Our target is a BRCT domain-containing protein from Enterococcus, with this sequence: MNFFVWLLNQSFLMFIRLVQNRGDFYVRKEREFVVFTGSLSSMTRKRAQALVTGVGWNVQHAVTKQTTLLVVGYRQTKLTDPLDQSRKKLTALALKCEGQKLQLISEKEFLLKIKESIDQLYQNVI

Our starting design is a 78-residue minibinder: MSEALRRLRRRARNSLRIQHDVATLNNAILLLGRNASREEKEEAIKALENFRRDLDEVIEFLDELEEAEEEAEEEEEQ

Here is the predicted structure of the unmutated complex.
């Protein structure tokens, strides 16, 4: 078996593992379901959502019974939909009172959780 | 909200350090989760180290923003 055949075999196994594990099995232990509300100070919502996907977590656009994190940003203007942020917060608090494992976190706390996830991956490789 | 706080918040939002890191992060995670070549794994580790450094800088900015928000609130209460 030559080196190129070996490389193709490794790439195929990587592809199969990605297909099988892209969802639940990619992330070792701490899978999150993340909703954003309000504005972020450091990045766009799209970039923050891409970070969530990048560490193997799940993006949600509304608070549901699966939601584990609500990232609460600041309000950018009073003239936009101010009730949307309030509705998401109220829904999250109600689910939390019913026993759902859901945290309301700041942008800083969100980035710290992303860093923790990367630190765990880094430890597993090194 | 004070003018200083508005400038600091605008500066934090305009930070470019995280803009391209998402694709780099995703690629690094894929490479480290599979049997990649030695060279590919070394690139992935370097990319993760750079991304962690960029995160630390952004987190420091958010700390500065929180401090500025607290100072502005104290001034308004006086």

The site is mostly helical. One target helix presents Leu111, Ile118, Leu121, Tyr122 and Val125, bordered by charged Lys108, Lys115 and Asp119. Another contributes Arg47, Ala50, Leu51 and Gly54, and a loop runs from Leu40 to Thr44. The binder meets this surface with two helices of its own. All the structures and outcomes that follow are a model's predictions, plausible but untested by experiment. Each trial edits the best design so far, which we call the incumbent.

We begin with R34Y+E49W. Binder Arg34, in the connecting loop, has no lasting contact, while Glu49, on the second helix, hydrogen-bonds to target Tyr122 and rests against it. The prediction is essentially unchanged. Tyr34 finds no partner, and Trp49 still lies against the tyrosine, so aromatic packing may make up for the lost hydrogen bond.

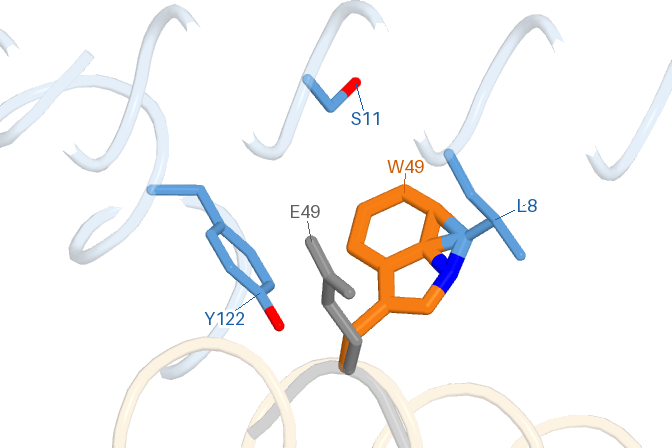
E49W near target Leu8, Ser11 and Tyr122, with the old side chain in gray, the new one in orange and target residues in blue. Each close-up shows one of several predicted models, with close polar atoms joined by dashes; only those that persist from model to model count as bonds in the text.

Trial 2 is V22Y+L25T+I59Q. On the binder's first helix, Val22 touches target Ala50, and Leu25 touches Gly54 and Ile118. On the second, Ile59 meets target Lys108, Leu111 and Leu112. This variant comes out behind in the prediction, and cannot be placed reliably on the target. Making hydrophobic contacts polar may hurt, as may the bulk of tyrosine, but we cannot separate these effects.

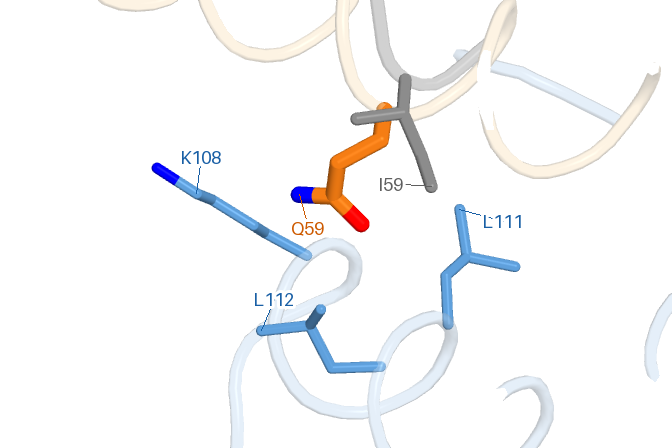
I59Q with target Lys108, Leu111 and Leu112.

Trial 3 is R9H+L48V. Binder Arg9, on the first helix, hydrogen-bonds to target Ser41 and leans on Tyr74. Binder Leu48, on the second, grazes target Ile118 and Leu121. The result is a predicted tie. The binder shifts, His9 makes no lasting contact, and Val48 meets target Tyr122. Binder Arg11 gains bonds to the target loop's backbone, perhaps offsetting packing lost along the first helix.

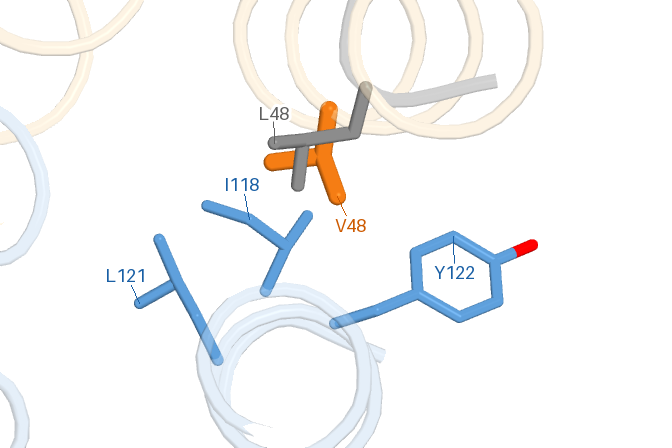
L48V beside target Ile118, Leu121 and Tyr122.

Trial 4, E49F, replaces only the glutamate bonded to target Tyr122. Predicted stability stays about level. Phe49 lies against the tyrosine in a shifted pose, suggesting that in this design a ring can substitute for the hydrogen bond without improving on it.

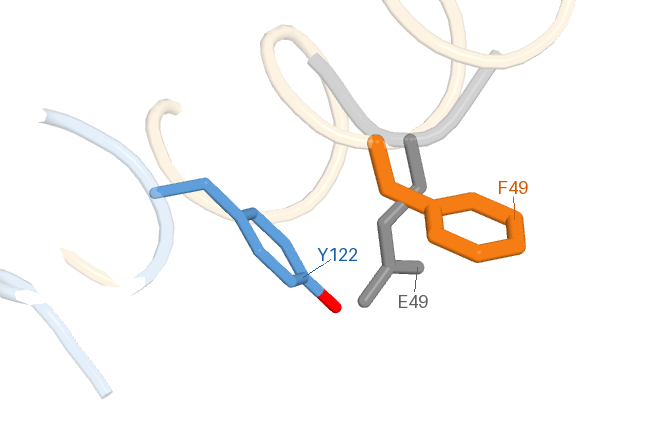
E49F next to target Tyr122.

Trial 5 is R13D+F51Y+V58I. Binder Arg13 hydrogen-bonds to target Tyr74. On the second helix, Phe51 sits against target Leu51 and Ile118, and Val58 against Leu111. Neither design leads in the prediction. Asp13 touches target Met43 and bonds to the Thr44 backbone, Tyr51 keeps only Leu51, and Ile58 stays on Leu111. Gains and losses may cancel.

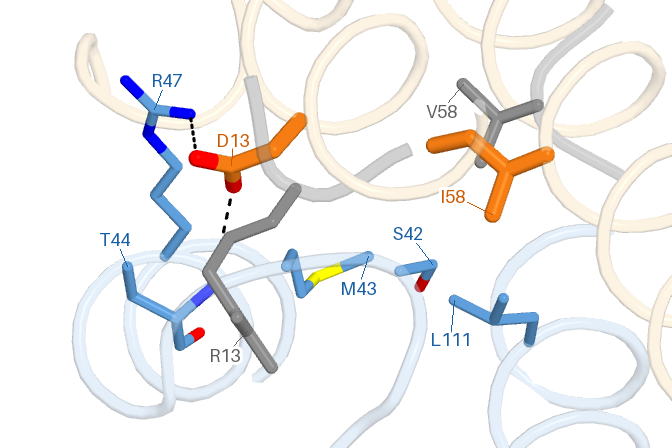
R13D+V58I with target Ser42, Met43, Thr44, Arg47 and Leu111.

In trial 6, D63N removes the charge from a second-helix aspartate that forms a salt bridge with target Lys108. The complex is predicted to be about as stable. Asn63 hydrogen-bonds to the lysine and binder Glu66 takes over the salt bridge, which probably cushions the change.

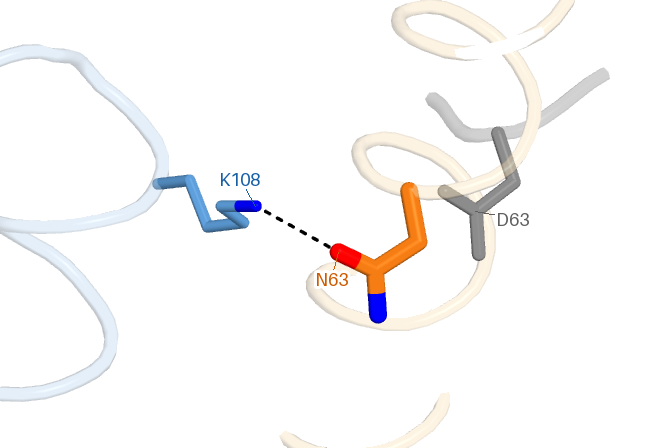
D63N beside target Lys108.

Trial 7, Q19R+L30Q, changes first-helix residues with no persistent target partner. It draws level in the prediction. Neither replacement engages the target, which likely explains the indifference.

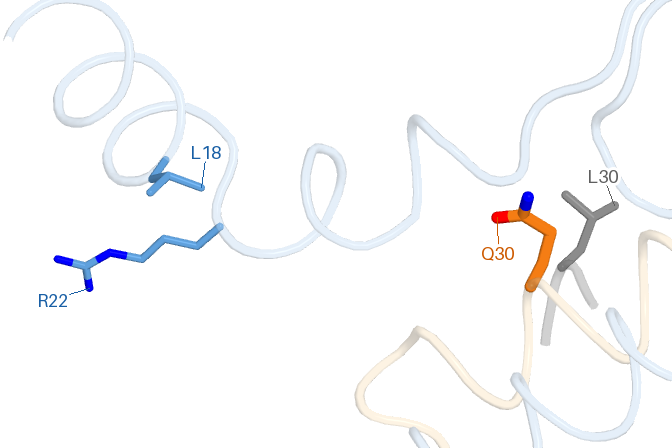
L30Q near target Leu18 and Arg22.

Trial 8 is E66M, far along the second helix, where the glutamate has no regular contact. The prediction hardly moves. Met66 also stays free, so its hydrophobic side chain presumably has nothing to bury itself against.

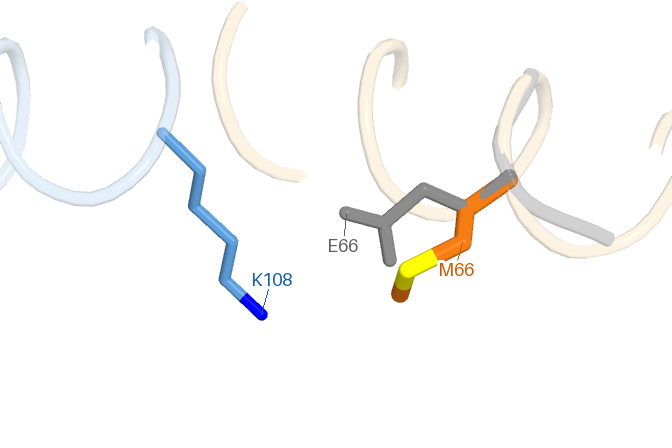
E66M near target Lys108.

Trial 9 is L25K+I29L+L48N. Binder Leu25 touches target Gly54 and Ile118, Ile29 touches target Leu121, and Leu48 brushes both Ile118 and Leu121. These edits are predicted to destabilize the complex severely, and no dependable pose emerges. A likely reason is that a charge and an amide now face a hydrophobic patch, where shedding their water would be costly.

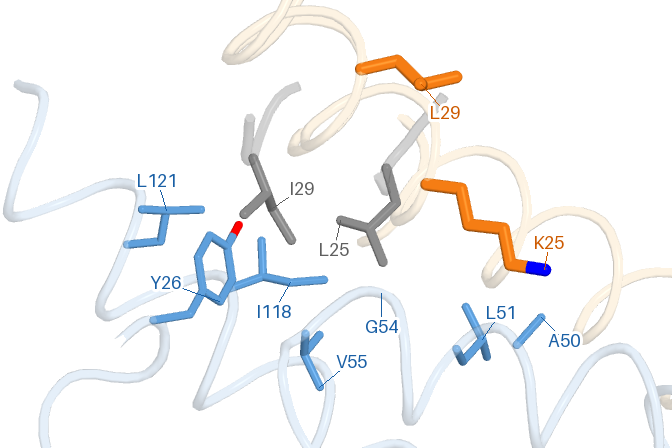
L25K+I29L laid onto the incumbent's pose, near target Leu51, Gly54, Ile118 and Leu121.

Trial 10 is R13E+Q19K+I59Y. Binder Arg13 bonds to target Tyr74, Gln19 is free, and Ile59 nestles among target Lys108, Leu111 and Leu112. The prediction puts this variant behind. Glu13 only skims target Ser42, Lys19 stays free, and Tyr59 keeps the lysine but loses the leucines. As in trial 2, isoleucine may fit here better, though neither trial isolates it.

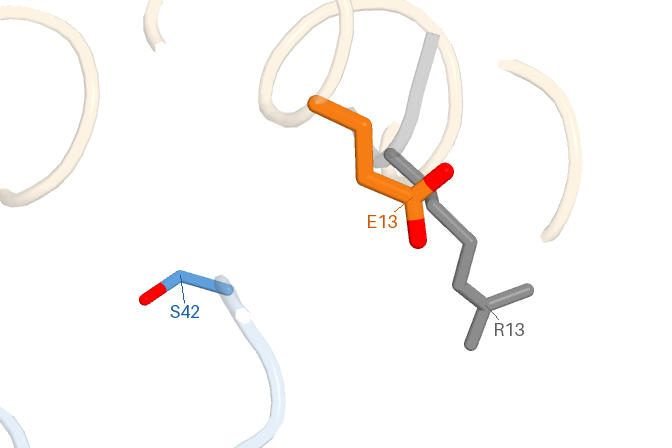
R13E beside target Ser42.

Trial 11, still from the starting design, is I29L+I45D+E66K. Binder Ile29 rests on target Leu121. On the second helix, Ile45 rests on target Tyr122 and Val125, and Glu66 is free. The combination comes out ahead in the prediction and becomes the incumbent. Leu29 just reaches target Phe15, Asp45 keeps Tyr122, and Lys66 has no partner, none of which explains a gain. But the binder shifts, and while its Glu49 loses the bond to Tyr122, its Arg11 now hydrogen-bonds to the backbone of target Leu40, Ser41 and Met43. Arginine is well suited to exposed carbonyls, so this grip may help, although a similar one brought no net gain in trial 3.

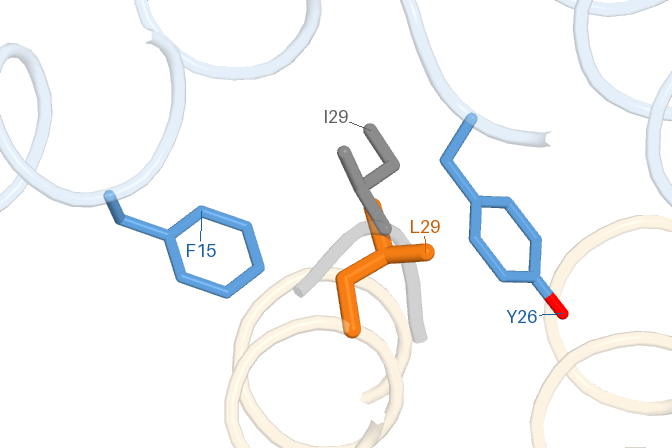
I29L with target Phe15 and Tyr26.

Trial 12, R11L+E49N, replaces that loop-binding arginine and the now unengaged glutamate. It falls far behind in the prediction, with no trustworthy placement. A leucine side chain cannot donate hydrogen bonds, so losing the loop is a plausible cause, though E49N may contribute.

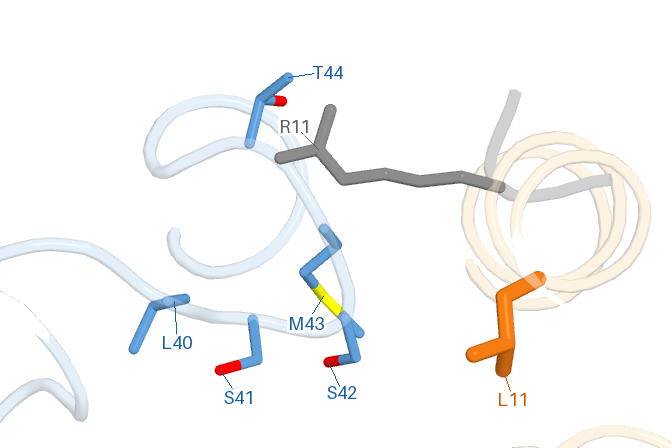
R11L by the target loop from Leu40 to Thr44.

Trial 13 is L25Y+V58I. Binder Leu25 now only grazes target Ile118, and Val58 touches Leu111. A large destabilization is predicted. Tyr25 presses on Ile118 and Ile58 keeps Leu111, but the binder moves and its Arg11 loses bonds to the loop. Since V58I was tolerated in trial 5, the bulky tyrosine is the likelier cause.

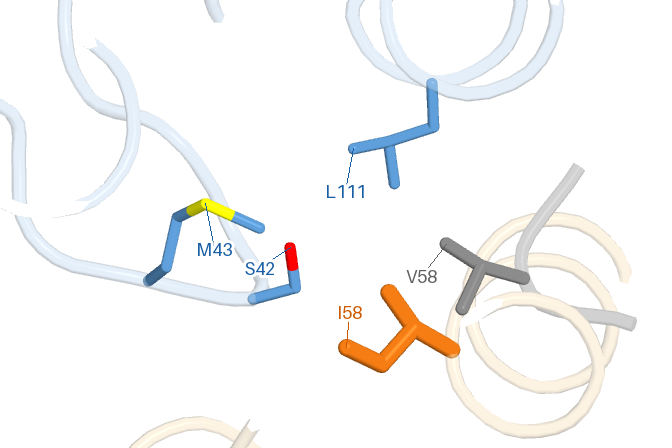
V58I with target Ser42, Met43 and Leu111.

Trial 14 is D45L+D56S, both on the second helix. Asp45 lies against target Tyr122, and Asp56 forms a salt bridge with target Lys115. The pair is predicted to stabilize the complex, and we carry both forward. Leu45 spreads over target Tyr122, Val125 and Ile126, while Ser56 scarcely reaches the lysine. Binder Leu29 also settles on target Leu121, and Glu49 regains its bond to Tyr122. Covering the hydrophobic end of the target helix probably outweighs the lost salt bridge.

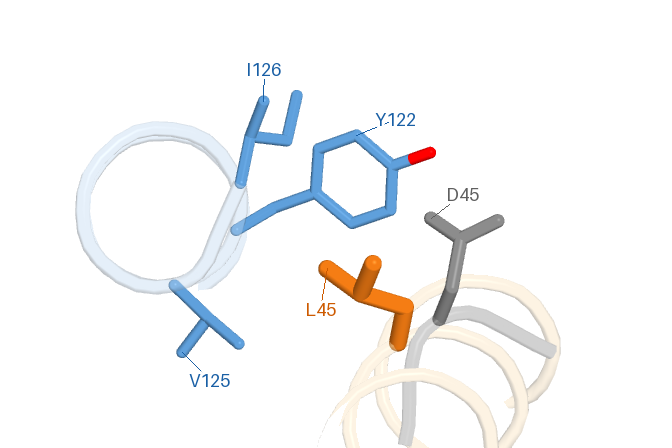
D45L with target Tyr122, Val125 and Ile126.

Trial 15 is R11Q+A36I+L55K. Binder Arg11 holds target Ser42 and Met43, Ala36 is free in the connecting loop, and Leu55 lies against target Leu51, Ile114 and Lys115. In the prediction this lands far behind, its pose uncertain. Glutamine may be too short for the target loop, and Lys55 would bring a positive charge to hydrophobic residues beside another lysine. Either could be responsible.

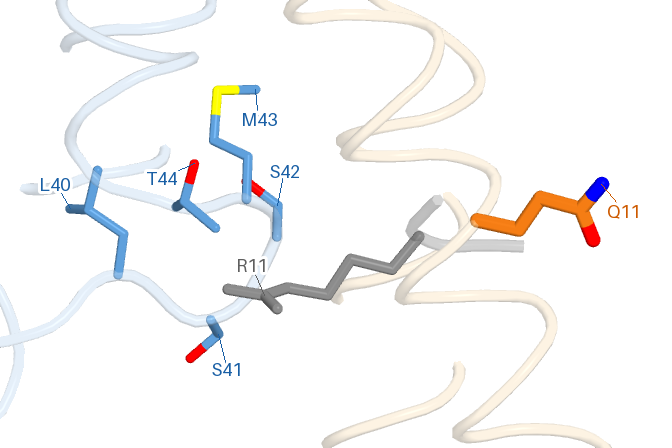
R11Q laid onto the incumbent's pose, beside target Leu40 through Thr44.

Trial 16 is E49L alone, removing the restored hydrogen bond to target Tyr122. It is predicted to destabilize the complex greatly. Leu49 still touches the ring, but the binder shifts and its Arg11 leaves target Ser42 and Met43. The glutamate may help hold this particular pose. Its value seems to depend on context, since the starting design tolerated aromatics here and trial 11 advanced without the bond.

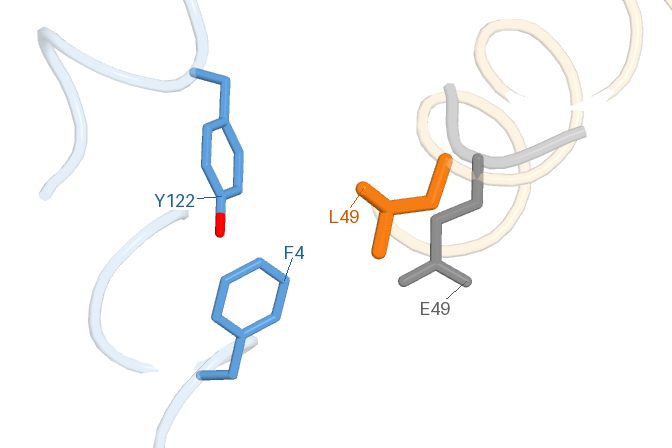
E49L with target Phe4 and Tyr122.

Trial 17 is R11E+L45I+K66E. Binder Arg11 holds the target loop, Leu45 covers target Tyr122, Val125 and Ile126, and Lys66 is free. The variant comes out behind in the prediction. In a shifted pose, Glu11 merely brushes target Ser41, and Ile45 only skims the leucine's former partners. Glu66 gains a salt bridge to target Lys108, apparently too little to repay the loosening at both ends of the site.

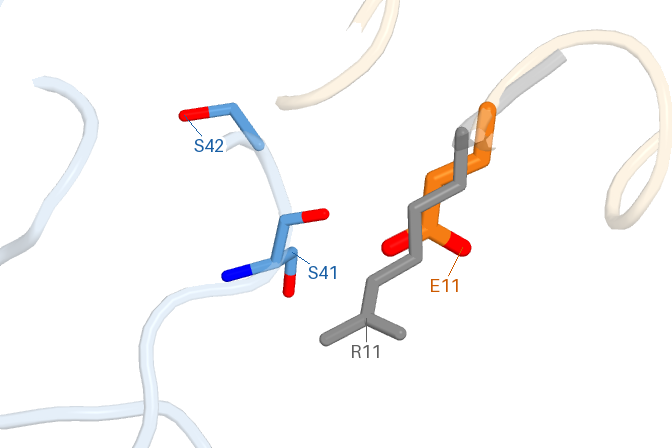
R11E near target Ser41 and Ser42.

Trial 18 is R17K+K46R+E49K. Binder Arg17 and Lys46 have no lasting contacts, while Glu49 bonds to target Tyr122. The prediction leaves it far behind the incumbent. Lys17 and Arg46 stay free, Lys49 hardly meets the tyrosine, and binder Arg11 again leaves the loop as the pose shifts. The resemblance to trial 16 points toward E49K.

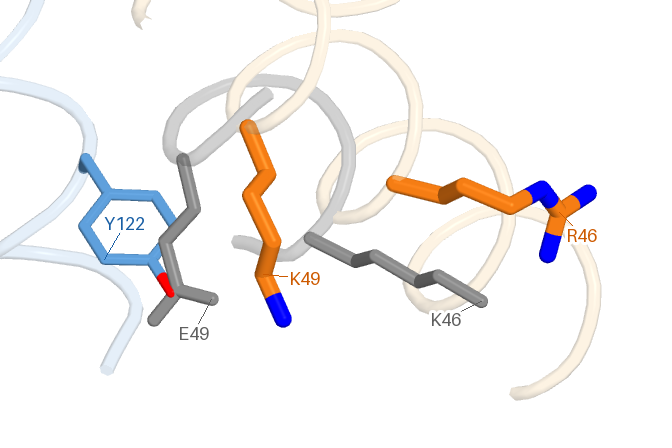
K46R+E49K with target Tyr122.

Trial 19 is S15E, on the first helix, where the serine only grazes target Arg47. This edit is predicted to stabilize the complex, and it is kept. Glu15 lies against target Met43 and Arg47 and hydrogen-bonds to both the backbone and the side chain of Thr44. The longer side chain probably reaches donors that serine cannot, and the nearby positive charge should suit a carboxylate.

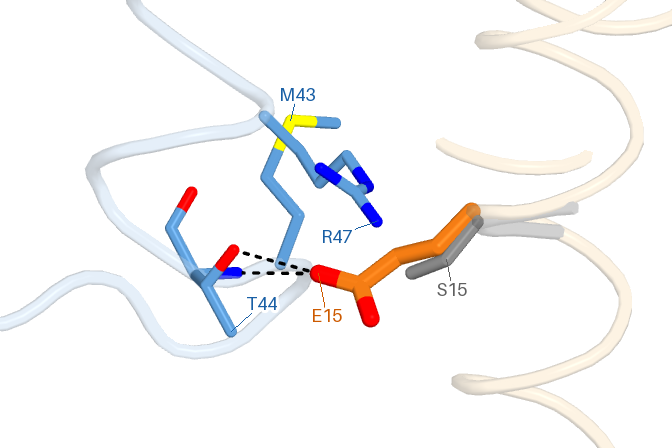
S15E with target Met43, Thr44 and Arg47.

The best design overall carries S15E+I29L+I45L+D56S+E66K and comes out far ahead of the start in the prediction: MSEALRRLRRRARNELRIQHDVATLNNALLLLGRNASREEKEEALKALENFRRDLSEVIEFLDELKEAEEEAEEEEEQ

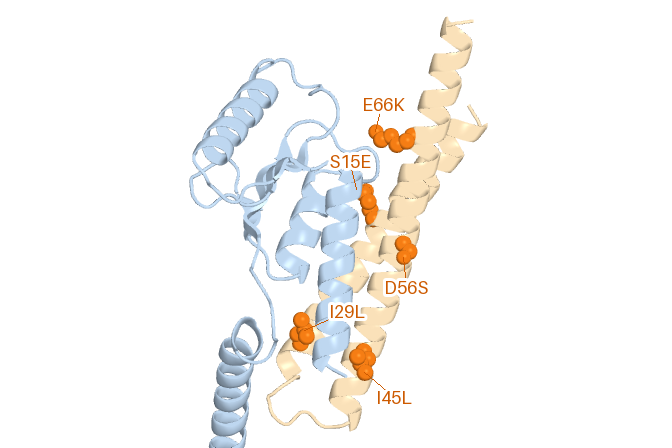
The final complex, with the target in pale blue, the binder in pale orange and side chains that differ from the start as orange spheres.

So what does this target want? At its Leu40 to Thr44 loop, the predictions favor long polar side chains that can bond to backbone: arginine at binder position 11 and glutamate at 15. Of the retained edits, only S15E was tested alone.

Along the target helices, they favor a hydrophobic stripe of binder Leu29, Leu45, Leu48, Phe51, Leu55, Val58, Ile59 and Leu62. At its edges, binder Glu49 bonds to target Tyr122, and binder Arg52 and Asp63 pair with target Asp119 and Lys108. The salt bridges from positions 56 and 63 appear dispensable or replaceable.

The predictions argue against replacing binder Arg11, or putting leucine or lysine at 49 once both ends of the site are engaged. With less certainty, because those edits came in groups, they also disfavor polar or charged side chains at binder positions 25, 48, 55 and 59, and bulky tyrosine at 25 or 59.